# Mutating a nanobody against a DUF6985 domain-containing protein

The target is a DUF6985 domain-containing protein from Ruminococcus albus.

Target sequence: MSIVKKNYEYDGAWFGKEKVSFNGRVYEVDVQIDSDDEENIPDDAKEVLTDLLNNMENYSSKVAESILDYYNDRRDELGYSDEENPDYPEVNTAEEILDMVSLIGITVPD

Starting nanobody, numbered sequentially along the chain: QVQLQESGGGLVQAGGSLRLSCAASGQTFSLLNMGWFRQAPGKEREFVALIRSYRGKTNYADSVQGRFTISRDNAETTVYLQMNSLKPEDTAVYYCAAQRPFSRIYEEEYLYWGQGTQVTVSS

Structure prediction before any mutation:
């Protein structure tokens, strides 16, 4: 995967679409690259995005752990930790939590 | 599913200040990018300001840069436009609008619109 400027549009930020493999699925995601540079996508932003797009499967465990922690913190905050609730099921594994989400976009902050 | 209501418009002298508010009702305010547009009589509606949901990044039209400030309060589900150093050319109906993340500034990318509030700047 390579970042090609002609596939992006500047409108307050750079916008494009990319395909990325994550959790054994291919997603078409929106990409937003924050920058005030209307003429060129910053090289450091291209490097970060390229690394992410080429190596996204390597980050799946960290992403799953973060989402799982967030989900369980919300269950604890809402008081559902000690009882089953159909709207907020108990989730204990990366596979389970990753099946509950979809990747829709990537923002590269400035 | 999201309703937007502007308030705070009125008559103000040139050089003065005014603060517009836009109250949102419905789900998911914290996930929306929020913006302001304006339309002067006989002119096309134009972009004024945008504040994004992620990290609050802002964009401004050149004509208002440095004079207007957009901000948001997710707890109050409200977006604000602080307008300083007002000029007669700022006279318009101001509209609050909302869009999904990853959207362009283009007017066509906004899903929800308020009814508008009149701002009149006298010399």

All structures and binding outcomes here are computed predictions, not experimental measurements.

## Mutant 1: F102L and R104Y

What is the expected effect of F102L and R104Y relative to the incumbent, the best design so far?

Result: Binding is likely much impaired. In the starting binder's CDR3, F102 rests against target D30, Q32, G105 and I106, while R104 forms a salt bridge with target E9 and lies against D11 and F15. The mutant gives up both ring and charge and cannot be placed reliably, so the cause is unresolved.

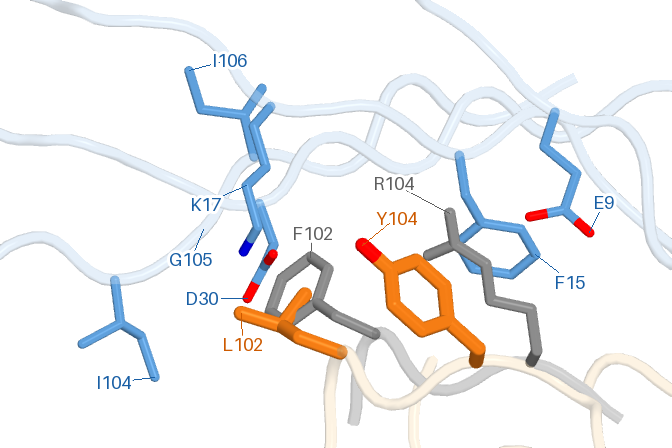
F102L and R104Y overlaid on the earlier pose near target E9, F15, D30 and I106, with old side chains gray, new ones orange and target residues blue. Throughout, dashed lines are the polar contacts of just the one model drawn; the text follows the consensus of the predictions, so the two can differ.

## Mutant 2: R104I and Y106H

Are R104I and Y106H predicted to damage binding?

Result: They are, severely. Binder Y106, also in CDR3, hydrogen-bonds to target E9 and touches E9 and D11. No dependable pose emerges, perhaps because both of the binder's links to E9 change at once.

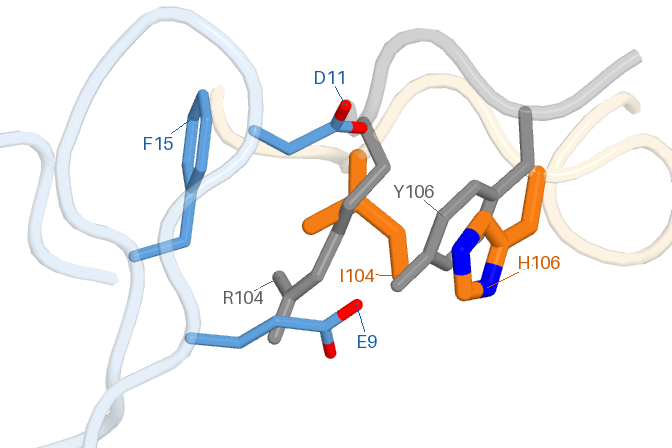
R104I and Y106H beside target E9, D11 and F15.

## Mutant 3: F102M

After F102M, how well is the nanobody expected to bind?

Result: Probably less well than before. Methionine keeps the ring's contacts and adds target V31, while binder Y54 reaches target P109. Additional contacts do not guarantee a better fit: a flat, rigid ring may suit this stretch of strands better than a flexible chain.

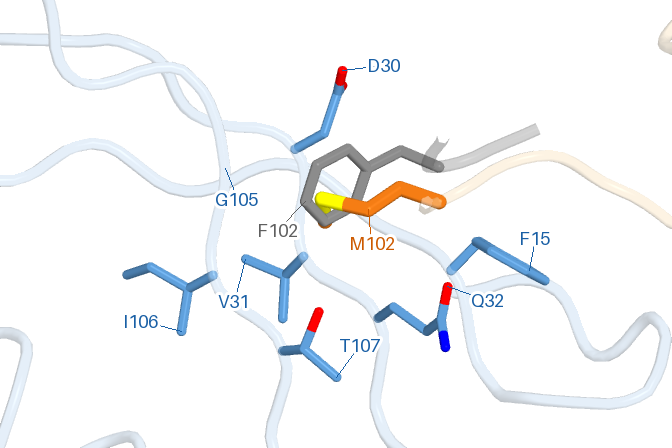
F102M among target D30, V31, Q32, G105 and I106.

## Mutant 4: R104M and I105Y

What binding outcome is expected from R104M and I105Y?

Result: A large loss is likely. In the incumbent, binder I105 touches target D11 and hydrogen-bonds to it through the backbone. The mutant has no trustworthy pose. Lost charge at 104 or added bulk at 105 could be responsible.

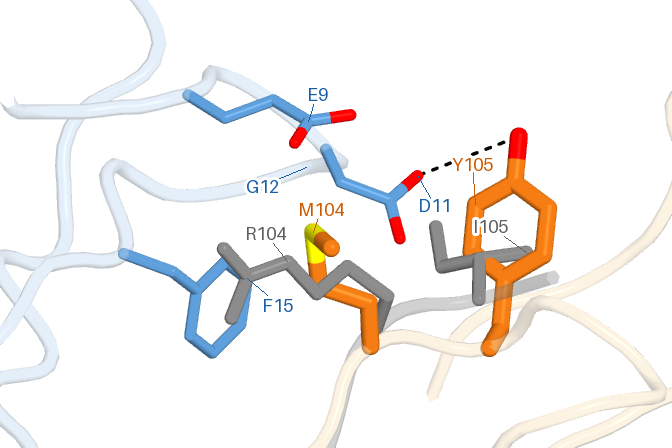
R104M and I105Y near target E9, D11 and F15.

## Mutant 5: K57R

Is K57R predicted to damage binding?

Result: It isn't; predicted binding improves. In the binder's CDR2, K57 touches target D34 and forms salt bridges with D36 and D110. Arginine keeps these, adding a salt bridge with D34 and hydrogen bonds to the backbone of target G12 and S35. Its broad guanidinium group probably serves more partners in this acidic cluster than lysine can. This mutant becomes the incumbent.

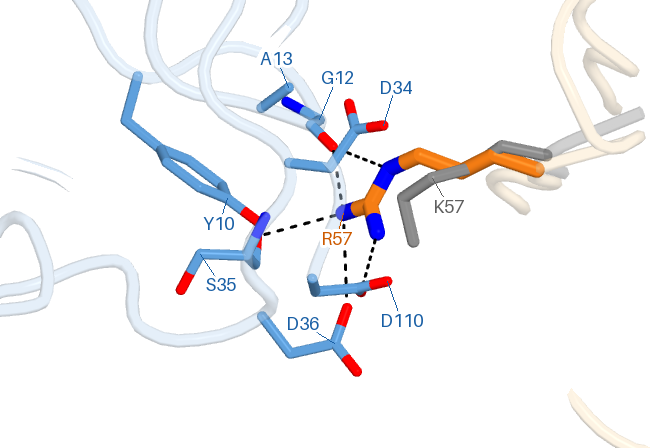
K57R among target G12, D34, S35, D36 and D110.

## Mutant 6: F102L and S103D

After F102L and S103D, how well is the nanobody expected to bind?

Result: Probably far less well. The incumbent's F102 now also reaches target T107, while its S103 only grazes target F15. No reliable pose is found. Losing the ring may hurt, as may bringing a negative charge to an acidic surface.

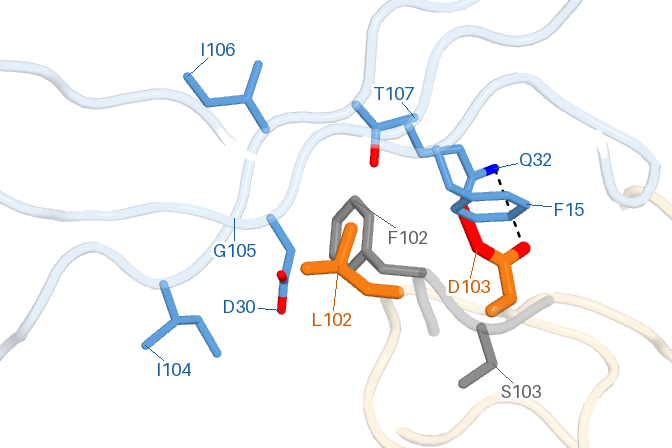
F102L and S103D near target F15, D30, Q32 and T107.

## Mutant 7: R55W

What binding outcome is expected from R55W?

Result: It is likely comparable to the incumbent. Tryptophan preserves this CDR2 position's contact with target P109 and adds a hydrogen bond to T107. Binder R52 trades target Q32 for F15 and the D11 backbone, while binder R57 gains contact with S35 but loses its D34 salt bridge. These shifts may cancel out. R55 stays.

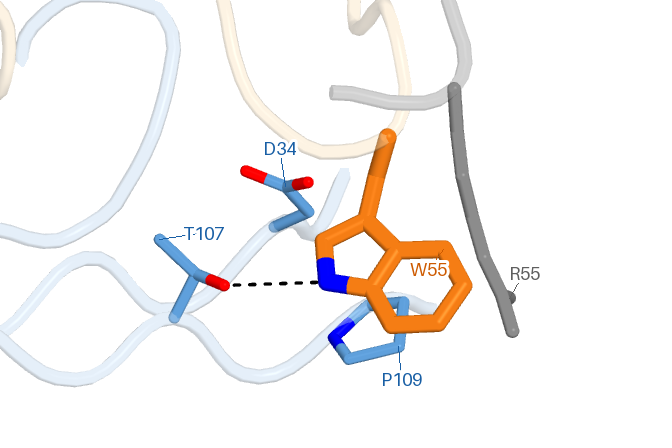
R55W beside target D34, T107 and P109.

## Mutant 8: R57K and F102R

Are R57K and F102R predicted to damage binding?

Result: They are, heavily, and the pose becomes uncertain. R57K undoes the earlier gain, but lysine allowed a defined pose in the starting design. That points to F102R, which puts a flexible, charged chain where the ring lay on the target's strands.

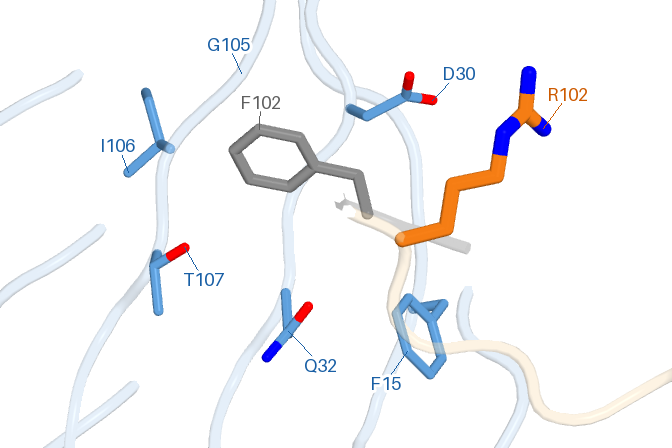
F102R overlaid on the earlier pose near target D30, Q32, G105 and I106.

## Mutant 9: R57K and N59Y

After R57K and N59Y, how well is the nanobody expected to bind?

Result: Probably much less well. Lysine retains only the contact with target D34 and the D110 salt bridge. Nearby in CDR2, tyrosine replaces N59's hydrogen bond to the target G12 backbone with one to D34, while still touching G12. The bulky ring may disturb position 57, but its effect is not isolated.

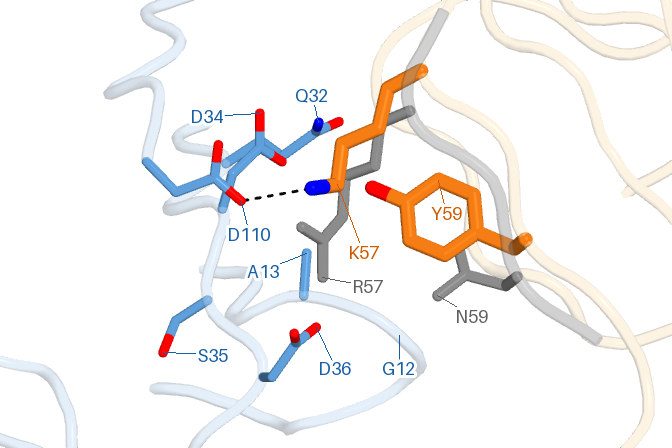
R57K and N59Y near target G12, D34, D36 and D110.

## Mutant 10: R104K and I105T

What binding outcome is expected from R104K and I105T?

Result: Binding is likely improved. K104 lies against target E9, D11 and F15, keeping a positive charge there without arginine's salt bridge. T105 retains the backbone hydrogen bond to D11 and adds another through its hydroxyl, a natural partner for aspartate. Binder R52 also gains contact with target F15. This pair cannot apportion the credit, and both mutations join R57 in the new incumbent.

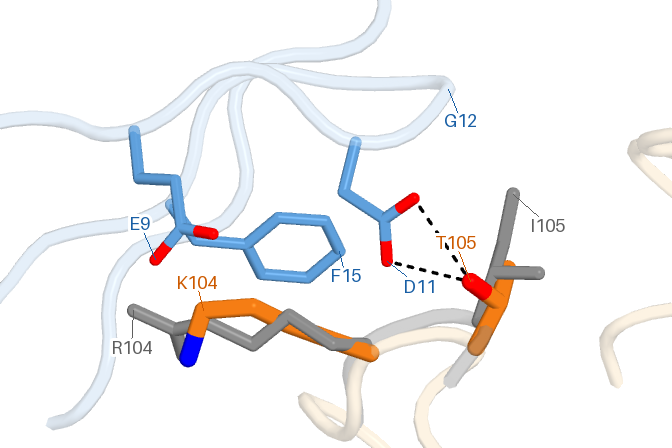
R104K and I105T beside target E9, D11 and F15.

## Mutant 11: T105V

Is T105V predicted to damage binding?

Result: It is; predicted binding suffers. Valine has nearly threonine's shape, with a methyl replacing the hydroxyl. It keeps the packing and backbone bond to target D11 but loses the side-chain bond, and binder R52 leaves target F15. This close comparison suggests that the hydroxyl matters.

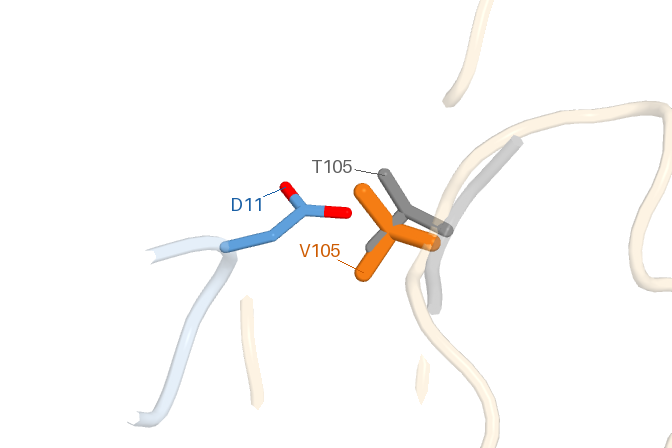
T105V beside target D11.

## Mutant 12: F102S

After F102S, how well is the nanobody expected to bind?

Result: Probably far less well. This mutation alone leaves the binder without a credible pose. Serine is presumably too small to cover the patch formed by target D30, Q32 and G105 through T107, suggesting that the ring anchors CDR3.

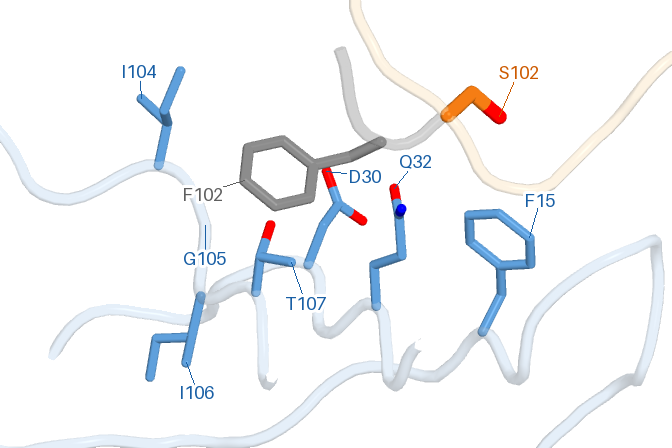
F102S overlaid on the earlier pose near target D30, Q32, I106 and T107.

## Mutant 13: S103T and Y106I

What binding outcome is expected from S103T and Y106I?

Result: Binding is likely much impaired. T103 skims target F15 as serine did, but the binder's I106 loses tyrosine's contacts with target E9 and scarcely reaches D11. Binder F102 trades target Q32 for I104, and binder R100 gains a salt bridge with target D30. The lost tyrosine is the likelier cause, though neither mutation is tested alone.

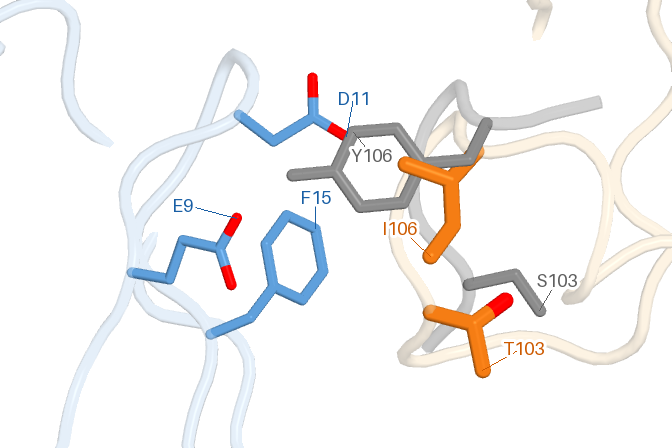
S103T and Y106I near target E9, D11 and F15.

## Mutant 14: N59T

Is N59T predicted to damage binding?

Result: It isn't; predicted binding is stable. Threonine rests against target G12 instead of hydrogen-bonding to its backbone, and binder R57 picks up contact with target S35. The bond therefore seems replaceable. With no clear gain, N59 stays.

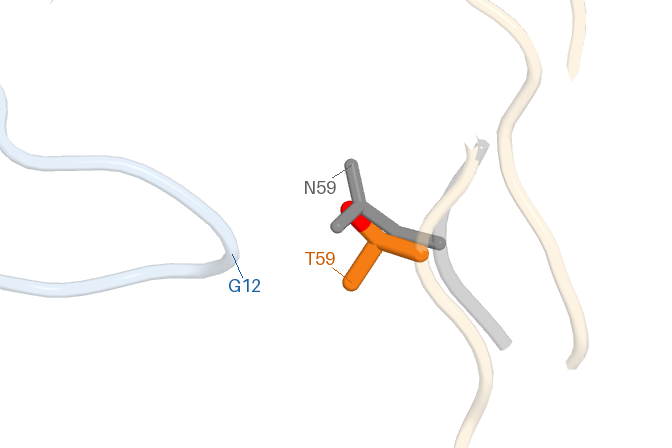
N59T beside target G12.

## Mutant 15: R57V and Y106F

After R57V and Y106F, how well is the nanobody expected to bind?

Result: Probably less well than before. Valine loses all of R57's salt bridges and hydrogen bonds and only brushes target D34. Phenylalanine still lies against target E9 and D11 but cannot hydrogen-bond to E9. The drop is smaller than in mutant 13, hinting that the ring at 106 has value even without its hydroxyl.

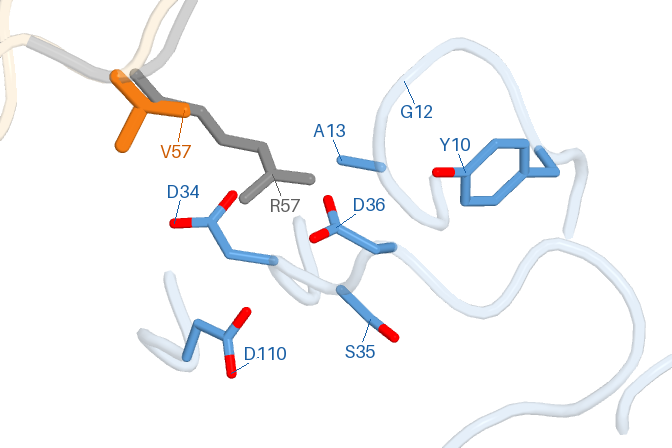
R57V near target D34, D36 and D110.

## Mutant 16: Y54N and S103L

What binding outcome is expected from Y54N and S103L?

Result: A large loss is likely. In CDR2, asparagine replaces Y54's packing on target T107 with a hydrogen bond, while L103 remains marginal to target F15. Binder R52 loses target Q32, and N59 its bond to G12. As in mutant 13, binder R100 and F102 reach target D30 and I104, respectively. Both mutants enlarge residue 103, which may shift CDR3, but the lost ring could also matter.

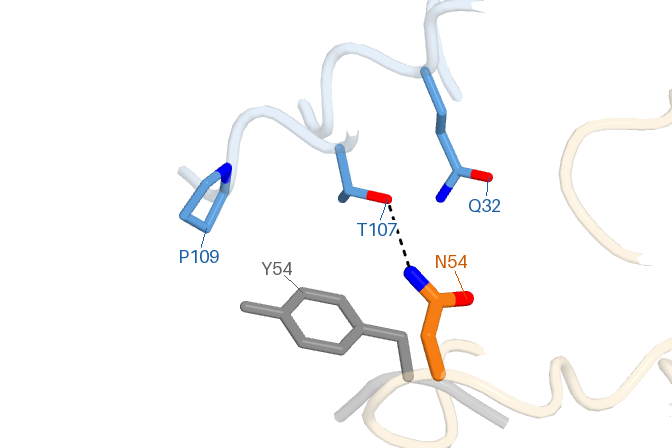
Y54N beside target Q32, T107 and P109.

## Mutant 17: Y54D and R57K

Are Y54D and R57K predicted to damage binding?

Result: They are; predicted binding falls. Aspartate gives up the packing on target T107 and sits near target D34, where like charges probably repel. Lysine again keeps only the D34 contact and D110 salt bridge. A new salt bridge from binder R55 to D34 apparently cannot compensate.

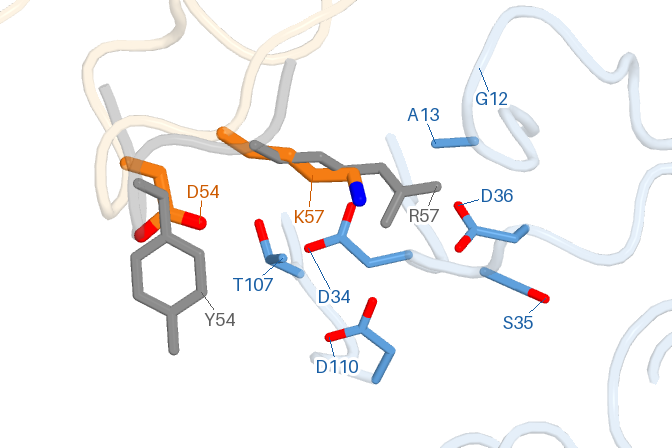
Y54D and R57K near target D34, T107 and D110.

## Mutant 18: R52N and R55S

After R52N and R55S, how well is the nanobody expected to bind?

Result: Probably far less well. The incumbent's R52 lies against target F15 and Q32, and its R55 against P109. Their shorter replacements hardly reach Q32 and D34, respectively, and binder Y54 loses target T107. CDR2 appears to need the reach of these side chains, and perhaps their charge.

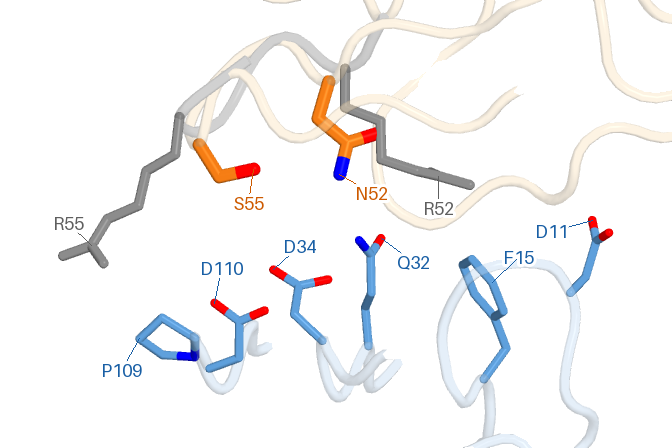
R52N and R55S near target F15, Q32, D34 and P109.

## The final design

The best design is mutant 10, carrying K57R, R104K and I105T. It has a confidently modelled interface and is predicted to bind better than the starting nanobody.

Final sequence: QVQLQESGGGLVQAGGSLRLSCAASGQTFSLLNMGWFRQAPGKEREFVALIRSYRGRTNYADSVQGRFTISRDNAETTVYLQMNSLKPEDTAVYYCAAQRPFSKTYEEEYLYWGQGTQVTVSS

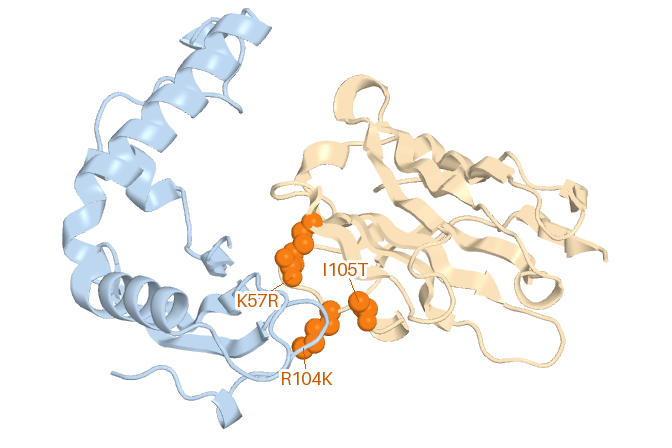
The final complex, with the target pale blue, the binder pale orange and side chains that differ from the start as orange spheres.

## What this target wants from a binder

In CDR3, the predictions favor phenylalanine at 102, lying across the target's strands; even methionine falls short. Around target E9 and D11, they favor a positive side chain at 104, threonine's hydroxyl at 105 and tyrosine at 106. The evidence for 104 and 106 comes only from paired mutations.

In CDR2, they favor arginine at 57, which engages target D34, D36 and D110 together. Large side chains at 52, 54 and 55 appear useful against target F15, Q32, T107 and P109. There is some latitude, since tryptophan at 55 and threonine at 59 are each tolerated.

The predictions argue against losing the ring at 102, shortening the CDR2 side chains that reach the target, or placing negative charge near its acidic loops. More tentatively, they also discourage enlarging S103 or putting a bulky ring at 59.